# Shaping a minibinder to the surface of ErpA

The binder covers a mixed surface on ErpA, the iron-sulfur cluster insertion protein of *Baumannia cicadellinicola* subsp. *Homalodisca coagulata*. It comprises a largely nonpolar helical patch, an acidic loop leading into a strand, and a stretch near the N-terminus.

Target sequence: MNEMIRFPLQLTDSAINRIKTLIAEEANPHLKFRVYITGGGCSGLQYGFTFDDKVNEEDIAIEKQGVVLIVDPISLQYLLGGLVDYSEGLKGSRFFIINPNVQTTCSCGSSFSMT

Starting minibinder, 79 residues: GALEREARAVFAEAVDLFRRGGSADEYRAILARMERIFRRLERNGDSEIYQILRFVAAYFIKVVRRRLERAERAERAAQ

The two are predicted to dock like this:
């Protein structure tokens, strides 16, 4: 099946599998995966990840490999060309974004700056 | 390229309007600029970055049109 390479944000197989597992563990089968930008990271901006069963009117909602991804219009421009991944490590498990078009300035990989 | 930088600048301006809320005049102006950018992106090749920028432009056009309609309605009701 042709991947939507044009879509501004992609997910690894690891991220998709983890999202599906977490959704299956919840009592709410309508959960969707939300990616957003918030302030307060080391570099002034931070990626956020949450599960949400509501899609706001201005959100984009795209299905990728059985997962519905939600992004709001303010956050979208910061996510262009990004790849959502999931890491399992000795110090914990988390979602994170690899984006070659921004500089990551925090060792955790969650903070970035546009300059 | 230059088109990518121009598109990103127009996107950033639109996001500013989304955050603070714009007047109908501001939304009309950004809509015209966004539509011009979209047409140029359609004509300027098939690279992955231009496909991504075109996707974003098309999406932002939808958001701006909806906000313009709301701003126009609100301004009429205030008169």
């Amino acid at each position: 099946m042709n991947e939507m390479i044009r879509f501004p944000l992609q997910l690894t197989d690891s991220a998709i599998n983890r999202i599906k597992t977490l959704i299956a563990e919840e009592a709410n089968p309508h959960l969707k995966f939300r990616v957003y930008i918030t302030g307060g990271g080391c570099s002034g901006l931070q990626y956020g990840f949450t599960f949400d069963d509501k899609v706001n009117e201005e959100d984009i909602a795209i299905e990728k490999q059985g997962v519905v991804l939600i992004v709001d219009p303010i956050s979208l421009q910061y996510l262009l060309g990004g790849l959502v991944d999931y890491s399992e490590g000795l110090k914990g498990s988390r979602f994170f974004i690899i984006n070659p078009n921004v500089q990551t300035t925090c060792s955790c990989g969650s903070s970035f700056s546009m300059t | 390229g230059a088109l990518e930088r121009e598109a990103r600048a127009v996107f950033a301006e639109a996001v500013d309007l989304f955050r603070r809320g714009g007047s109908a005049d501001e939304y009309r102006a950004i809509l015209a600029r966004m539509e011009r950018i979209f047409r140029r992106l359609e004509r300027n090749g098939d690279s992955e970055i231009y496909q991504i920028l075109r996707f974003v432009a098309a999406y932002f056009i939808k958001v701006v049109r909806r906000r313009l309609e709301r701003a126009e309605r609100a301004e009429r009701a205030a008169q």

Every structure and binding outcome here comes from computation, with no experimental measurement behind it.

At the start, binder helix 1 lays V15, F18 and R19 around ErpA I74. Binder helix 3 runs from the target's N-terminal stretch, met by Q51, I52 and F55, to its acidic loop, met by R66, R67 and R70. Each variant is made from the parent, meaning the best design so far, and mutations always refer to the binder.

## The helical patch and the acidic loop

With V15→Q/R19→I/F60→I, predicted binding is essentially unchanged. The binder shifts: Q15 keeps ErpA I74 but loses Q77, I19 has no steady partner, and the new isoleucine at 60 still meets ErpA P73. Binder F18 leaves the patch while R8 reaches ErpA Q77 and Y78, so gains may offset losses. The starting design remains the parent.

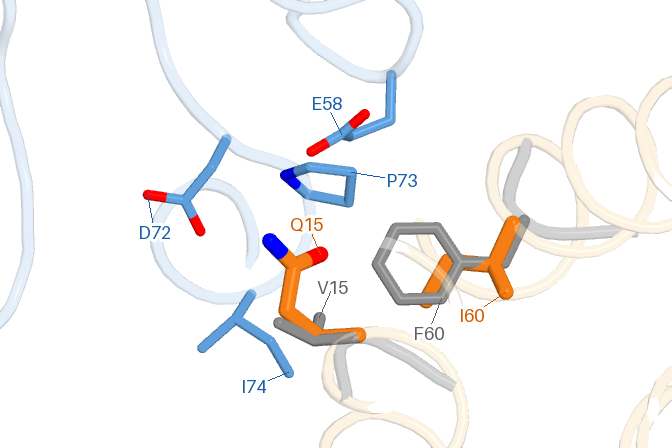
V15→Q and F60→I near ErpA E58, D72, P73 and I74, with the parent overlaid on the new pose; old side chains are gray, new ones orange and target residues blue. In every panel, a dashed line is a polar contact in that particular model; some don't hold up in repeat predictions, and the text doesn't count them.

R66→L is predicted to stabilize the complex and is carried forward. Arginine forms a salt bridge with ErpA E57, whereas leucine simply rests against that residue. Further along the helix, binder I52, F55 and Y59 gain contacts with ErpA F7, M4 and E58, respectively. An exposed salt bridge may be worth less here than a more closely seated helix.

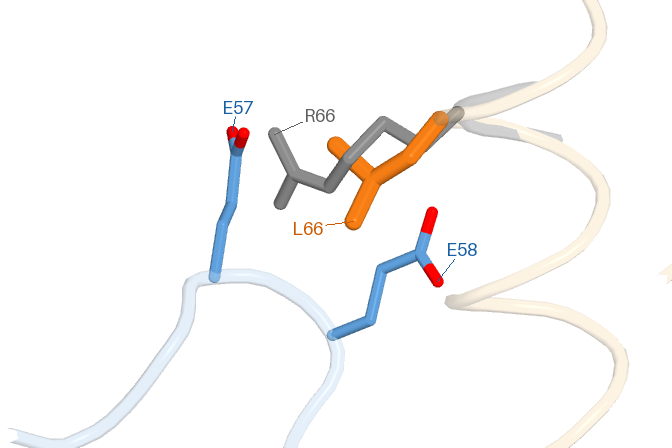
R66→L beside ErpA E57 and E58.

V15→M/V56→L/L66→R scores far below the parent and is dropped. In the parent, V15 touches ErpA I74 and Q77, V56 touches ErpA L76 and L80, and L66 meets ErpA E57. The variant cannot be placed reliably, so its contacts are unknown. Restoring R66 alone would only recreate the starting design, which suggests that one or both enlarged valine positions crowd the interface.

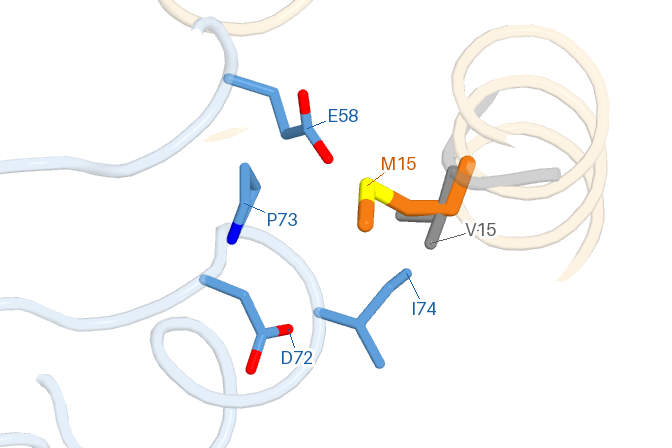
V15→M near ErpA E58, D72, P73 and I74, with the parent overlaid on the new pose.

R19→M scores about level with the parent, which stays. Methionine lies against ErpA I74 as arginine does, suggesting that a long carbon chain suffices for this contact. Binder Q51 gains hydrogen bonds to the backbone of ErpA M4 and I5, but the packing that arrived with L66 disappears.

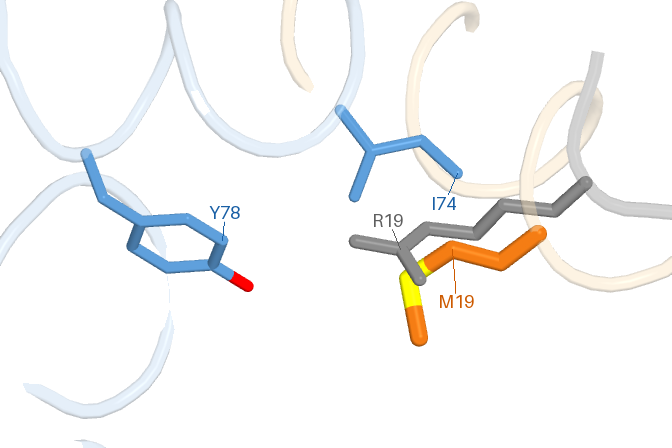
R19→M beside ErpA I74 and Y78.

E48→P/F60→Y is computed to be favorable and becomes the parent. Tyrosine preserves the ring contact with ErpA P73 and adds a hydrogen bond to its backbone. Proline gives up the packing and salt bridge that binder E48 makes with ErpA R6 in the parent. The new hydroxyl is a plausible source of the gain, although proline could also steady the beginning of helix 3, and no variant separates them.

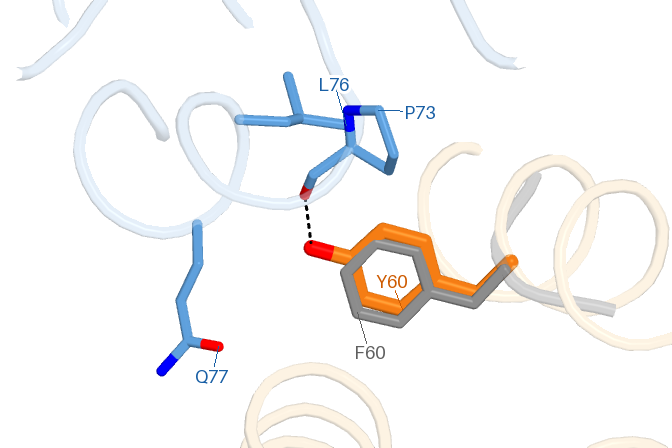
F60→Y beside ErpA P73, L76 and Q77.

On this new parent, R19→M again leaves predicted binding about the same and is not kept. Binder R19 now hydrogen-bonds to ErpA Y78, and methionine loses that bond while retaining ErpA I74. New hydrogen bonds from binder Q51 to the target's N-terminal backbone may compensate.

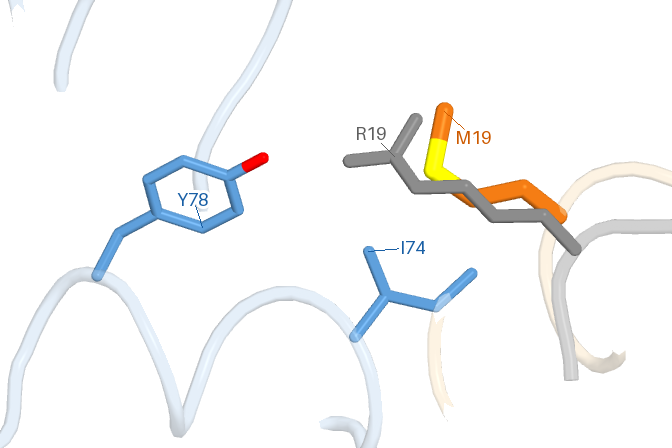
R19→M beside ErpA I74 and Y78.

F18→L/I52→F/A58→V is predicted to destabilize the complex greatly, so the parent stands. Binder F18 covers ErpA P73 and I74, which leucine only grazes. Position 52 trades ErpA P8 for L80, and position 58 makes no lasting target contact in either form. Losing the ring at 18 is a plausible cause, though the other mutations may contribute.

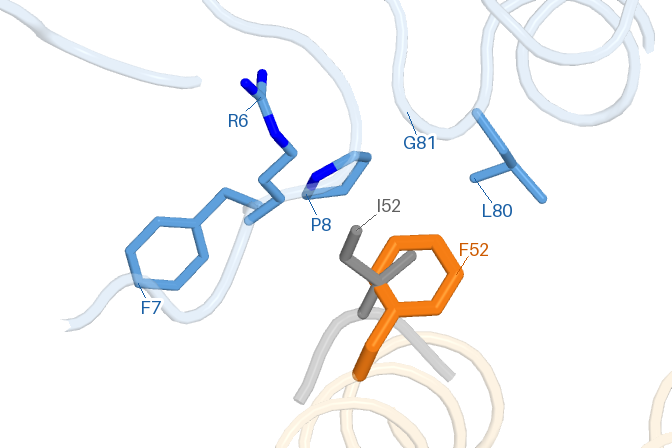
I52→F among ErpA R6, F7, P8, L80 and G81.

F18→M alone sharply reduces predicted binding and is discarded. Methionine holds neither ErpA P73 nor I74, and its binder neighbors V15 and R19 lose ErpA Q77 and Y78, respectively. New contacts from binder R8 and F11 to ErpA L80 do not rescue the variant. The broad, rigid ring seems to seat helix 1 in a way that a flexible nonpolar chain cannot.

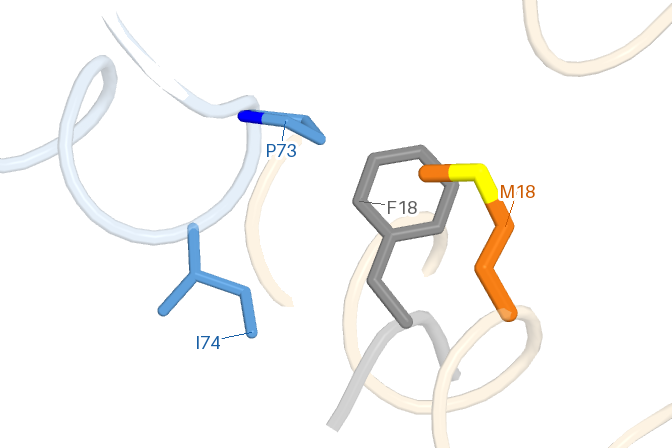
F18→M beside ErpA P73 and I74.

## The N-terminal stretch and its surroundings

R19→Y/Q51→N/F55→V scores below the parent and is set aside. Binder F55 spans ErpA I5 through P8 and reaches ErpA I60, while valine touches only ErpA R6. Position 51 exchanges a hydrogen bond to ErpA R6 for packing against I5, and position 19 keeps ErpA I74 but loses the bond to Y78. Reduced nonpolar coverage at 55 probably matters, but its effect is mixed with those of the lost bonds.

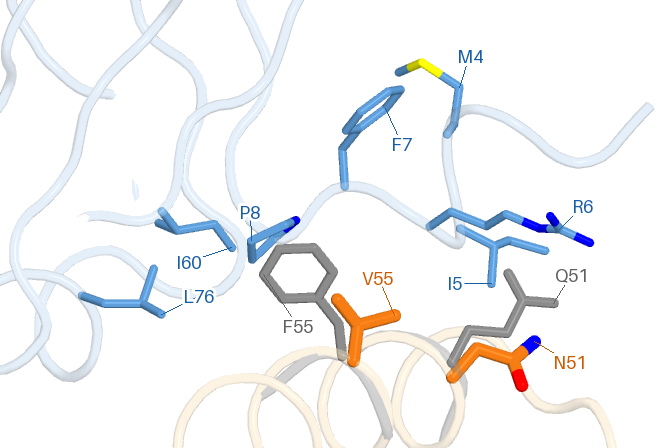
F55→V and Q51→N among ErpA M4, I5, R6, F7, P8, I60 and L76.

Predicted binding is improved by R8→Y/G21→N/I52→M, and all three mutations pass into the parent. Binder Y8 settles against ErpA L80, which arginine only brushes. Binder M52 keeps isoleucine's contact with ErpA P8 and also reaches L80, while N21 sits in a binder loop without a steady target partner. Fuller burial of the target leucine is a reasonable explanation. Binder Y60 also gains a hydrogen bond to the backbone of ErpA Q77, though that bond appears in lower-scoring variants too.

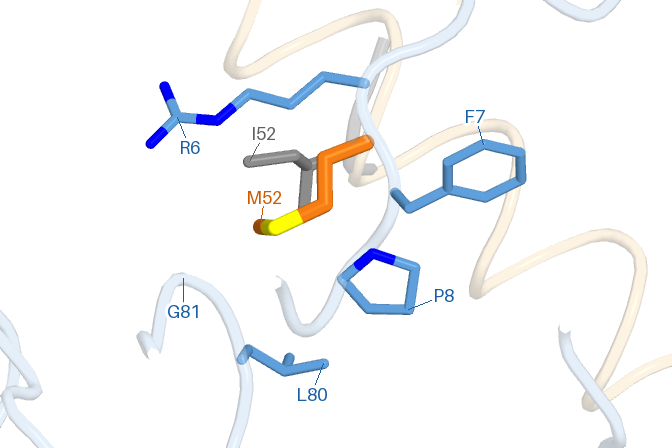
I52→M among ErpA R6, F7, P8, L80 and G81.

M52→E/F55→E is computed to be unfavorable and is not retained. Binder E52 touches ErpA F7 and P8 but loses L80, and binder E55 keeps ErpA I5 but loses P8 and I60. Binder Y59 also loses its hydrogen bond to the backbone of ErpA I60. Carboxylates are costly to remove from water and probably suit this nonpolar surface poorly. Neither forms a salt bridge with nearby ErpA R6.

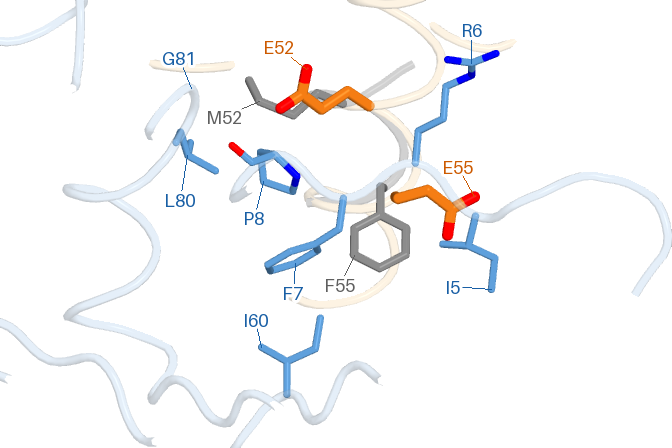
M52→E and F55→E among ErpA I5, R6, F7, P8, I60, L80 and G81.

R19→M/R54→E is computed to be roughly neutral, leaving the parent in place. Position 54, previously without a steady partner, now forms a salt bridge with ErpA R6, and binder F55 extends its packing to ErpA M4 and R6. Against this, position 19 loses its hydrogen bond to ErpA Y78, and binder Y59 loses its bond to ErpA I60. These changes may cancel.

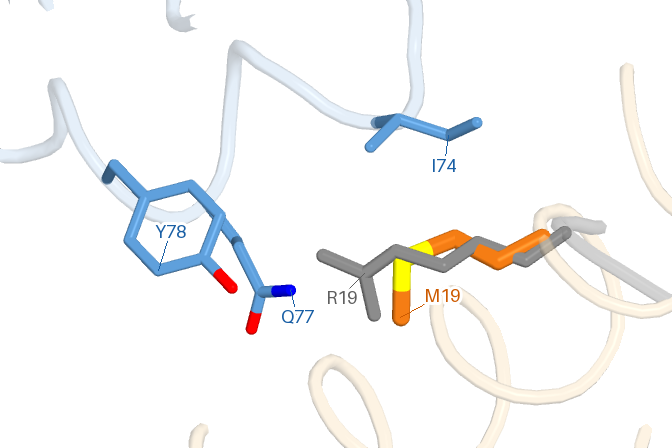
R19→M beside ErpA I74, Q77 and Y78.

F18→S/P48→W/K62→N scores far below the parent and is dropped. No dependable bound arrangement emerges, so new contacts cannot explain the result. In the parent, P48 has no steady target contact and K62 only skims ErpA E57 and D59. Removing binder F18 from ErpA P73 and I74 is the likeliest cause, given the result of F18→M.

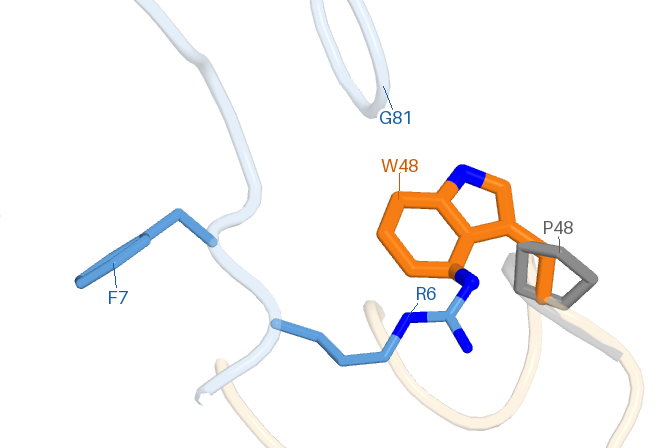
P48→W near ErpA R6, F7 and G81, with the parent overlaid on the new pose.

## The target backbone at the center of the site

F11→L/Y60→T is predicted to destabilize the complex and is not kept. Binder Y60 lies on ErpA P73 and hydrogen-bonds to the backbone of both P73 and Q77. Threonine keeps none of this, presumably because its hydroxyl sits on too short a side chain. Position 11 loses its faint contact with ErpA L80, and binder Y8 leaves that leucine as well, so either mutation could contribute.

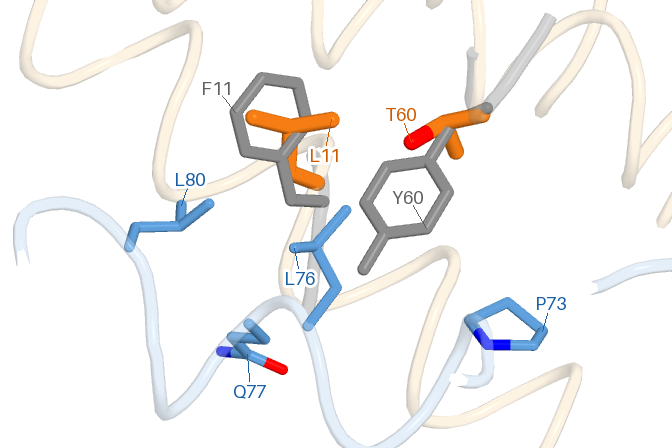
Y60→T and F11→L near ErpA P73, L76, Q77 and L80.

With Q51→V/Y59→H/Y60→S, predicted binding is greatly reduced, and the parent stands. The parent's Y59 hydrogen-bonds to the backbone of ErpA E58 and I60 while nestling among those residues and ErpA D59, P73 and L76. Its Y60 holds the helical patch, and its Q51 touches ErpA I5. The variant has no trustworthy placement. Shortening both tyrosines plausibly removes the central anchor, although the share of each mutation is unknown.

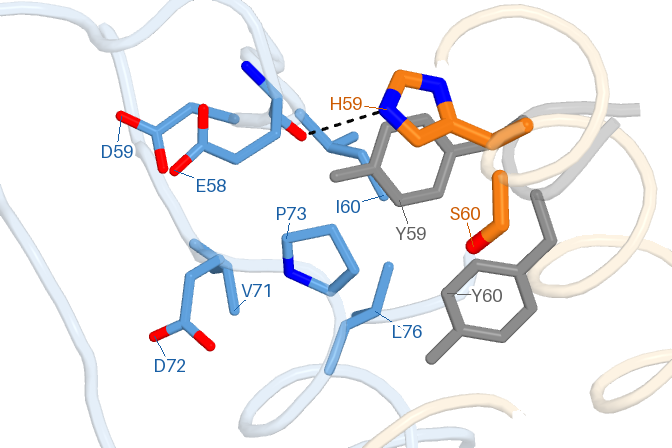
Y59→H and Y60→S near ErpA E58, D59, I60, V71, D72, P73 and L76.

## The interface as a whole

The best design carries R8→Y/G21→N/E48→P/I52→M/F60→Y/R66→L. It scores far above the start, and its interface is predicted with confidence.

Final sequence: GALEREAYAVFAEAVDLFRRNGSADEYRAILARMERIFRRLERNGDSPIYQMLRFVAAYYIKVVRLRLERAERAERAAQ

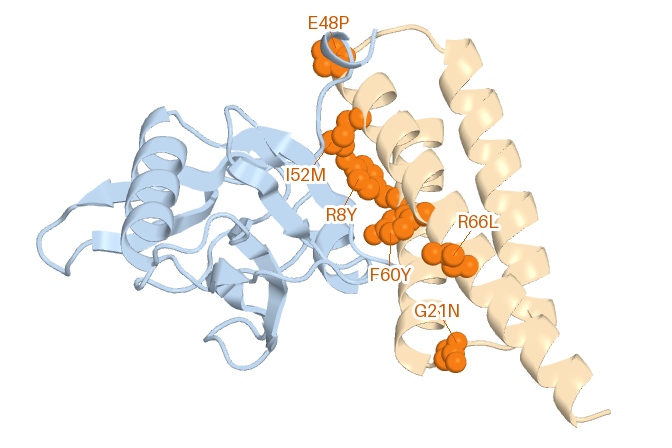
The final complex, with ErpA pale blue, the binder pale orange and side chains that differ from the start shown as orange spheres.

The predictions favor an aromatic core on the binder. The clearest case is F18 over ErpA P73 and I74, where a single mutation isolates the effect. Combined mutations support F55 against ErpA I5, P8 and I60, and tyrosines at binder positions 59 and 60, which both pack and hydrogen-bond to the target backbone.

Around that core, they favor binder Y8 and M52 covering ErpA L80, and leucine over arginine at 66, while binder R67 and R70 keep salt bridges to the acidic loop. Binder position 19 accepts arginine or methionine about equally, and the variant that adds a salt bridge from 54 brings no net predicted gain.

The predictions argue against replacing the core rings with smaller or more flexible side chains, placing glutamates at both 52 and 55, and, less certainly, enlarging V15 and V56 together.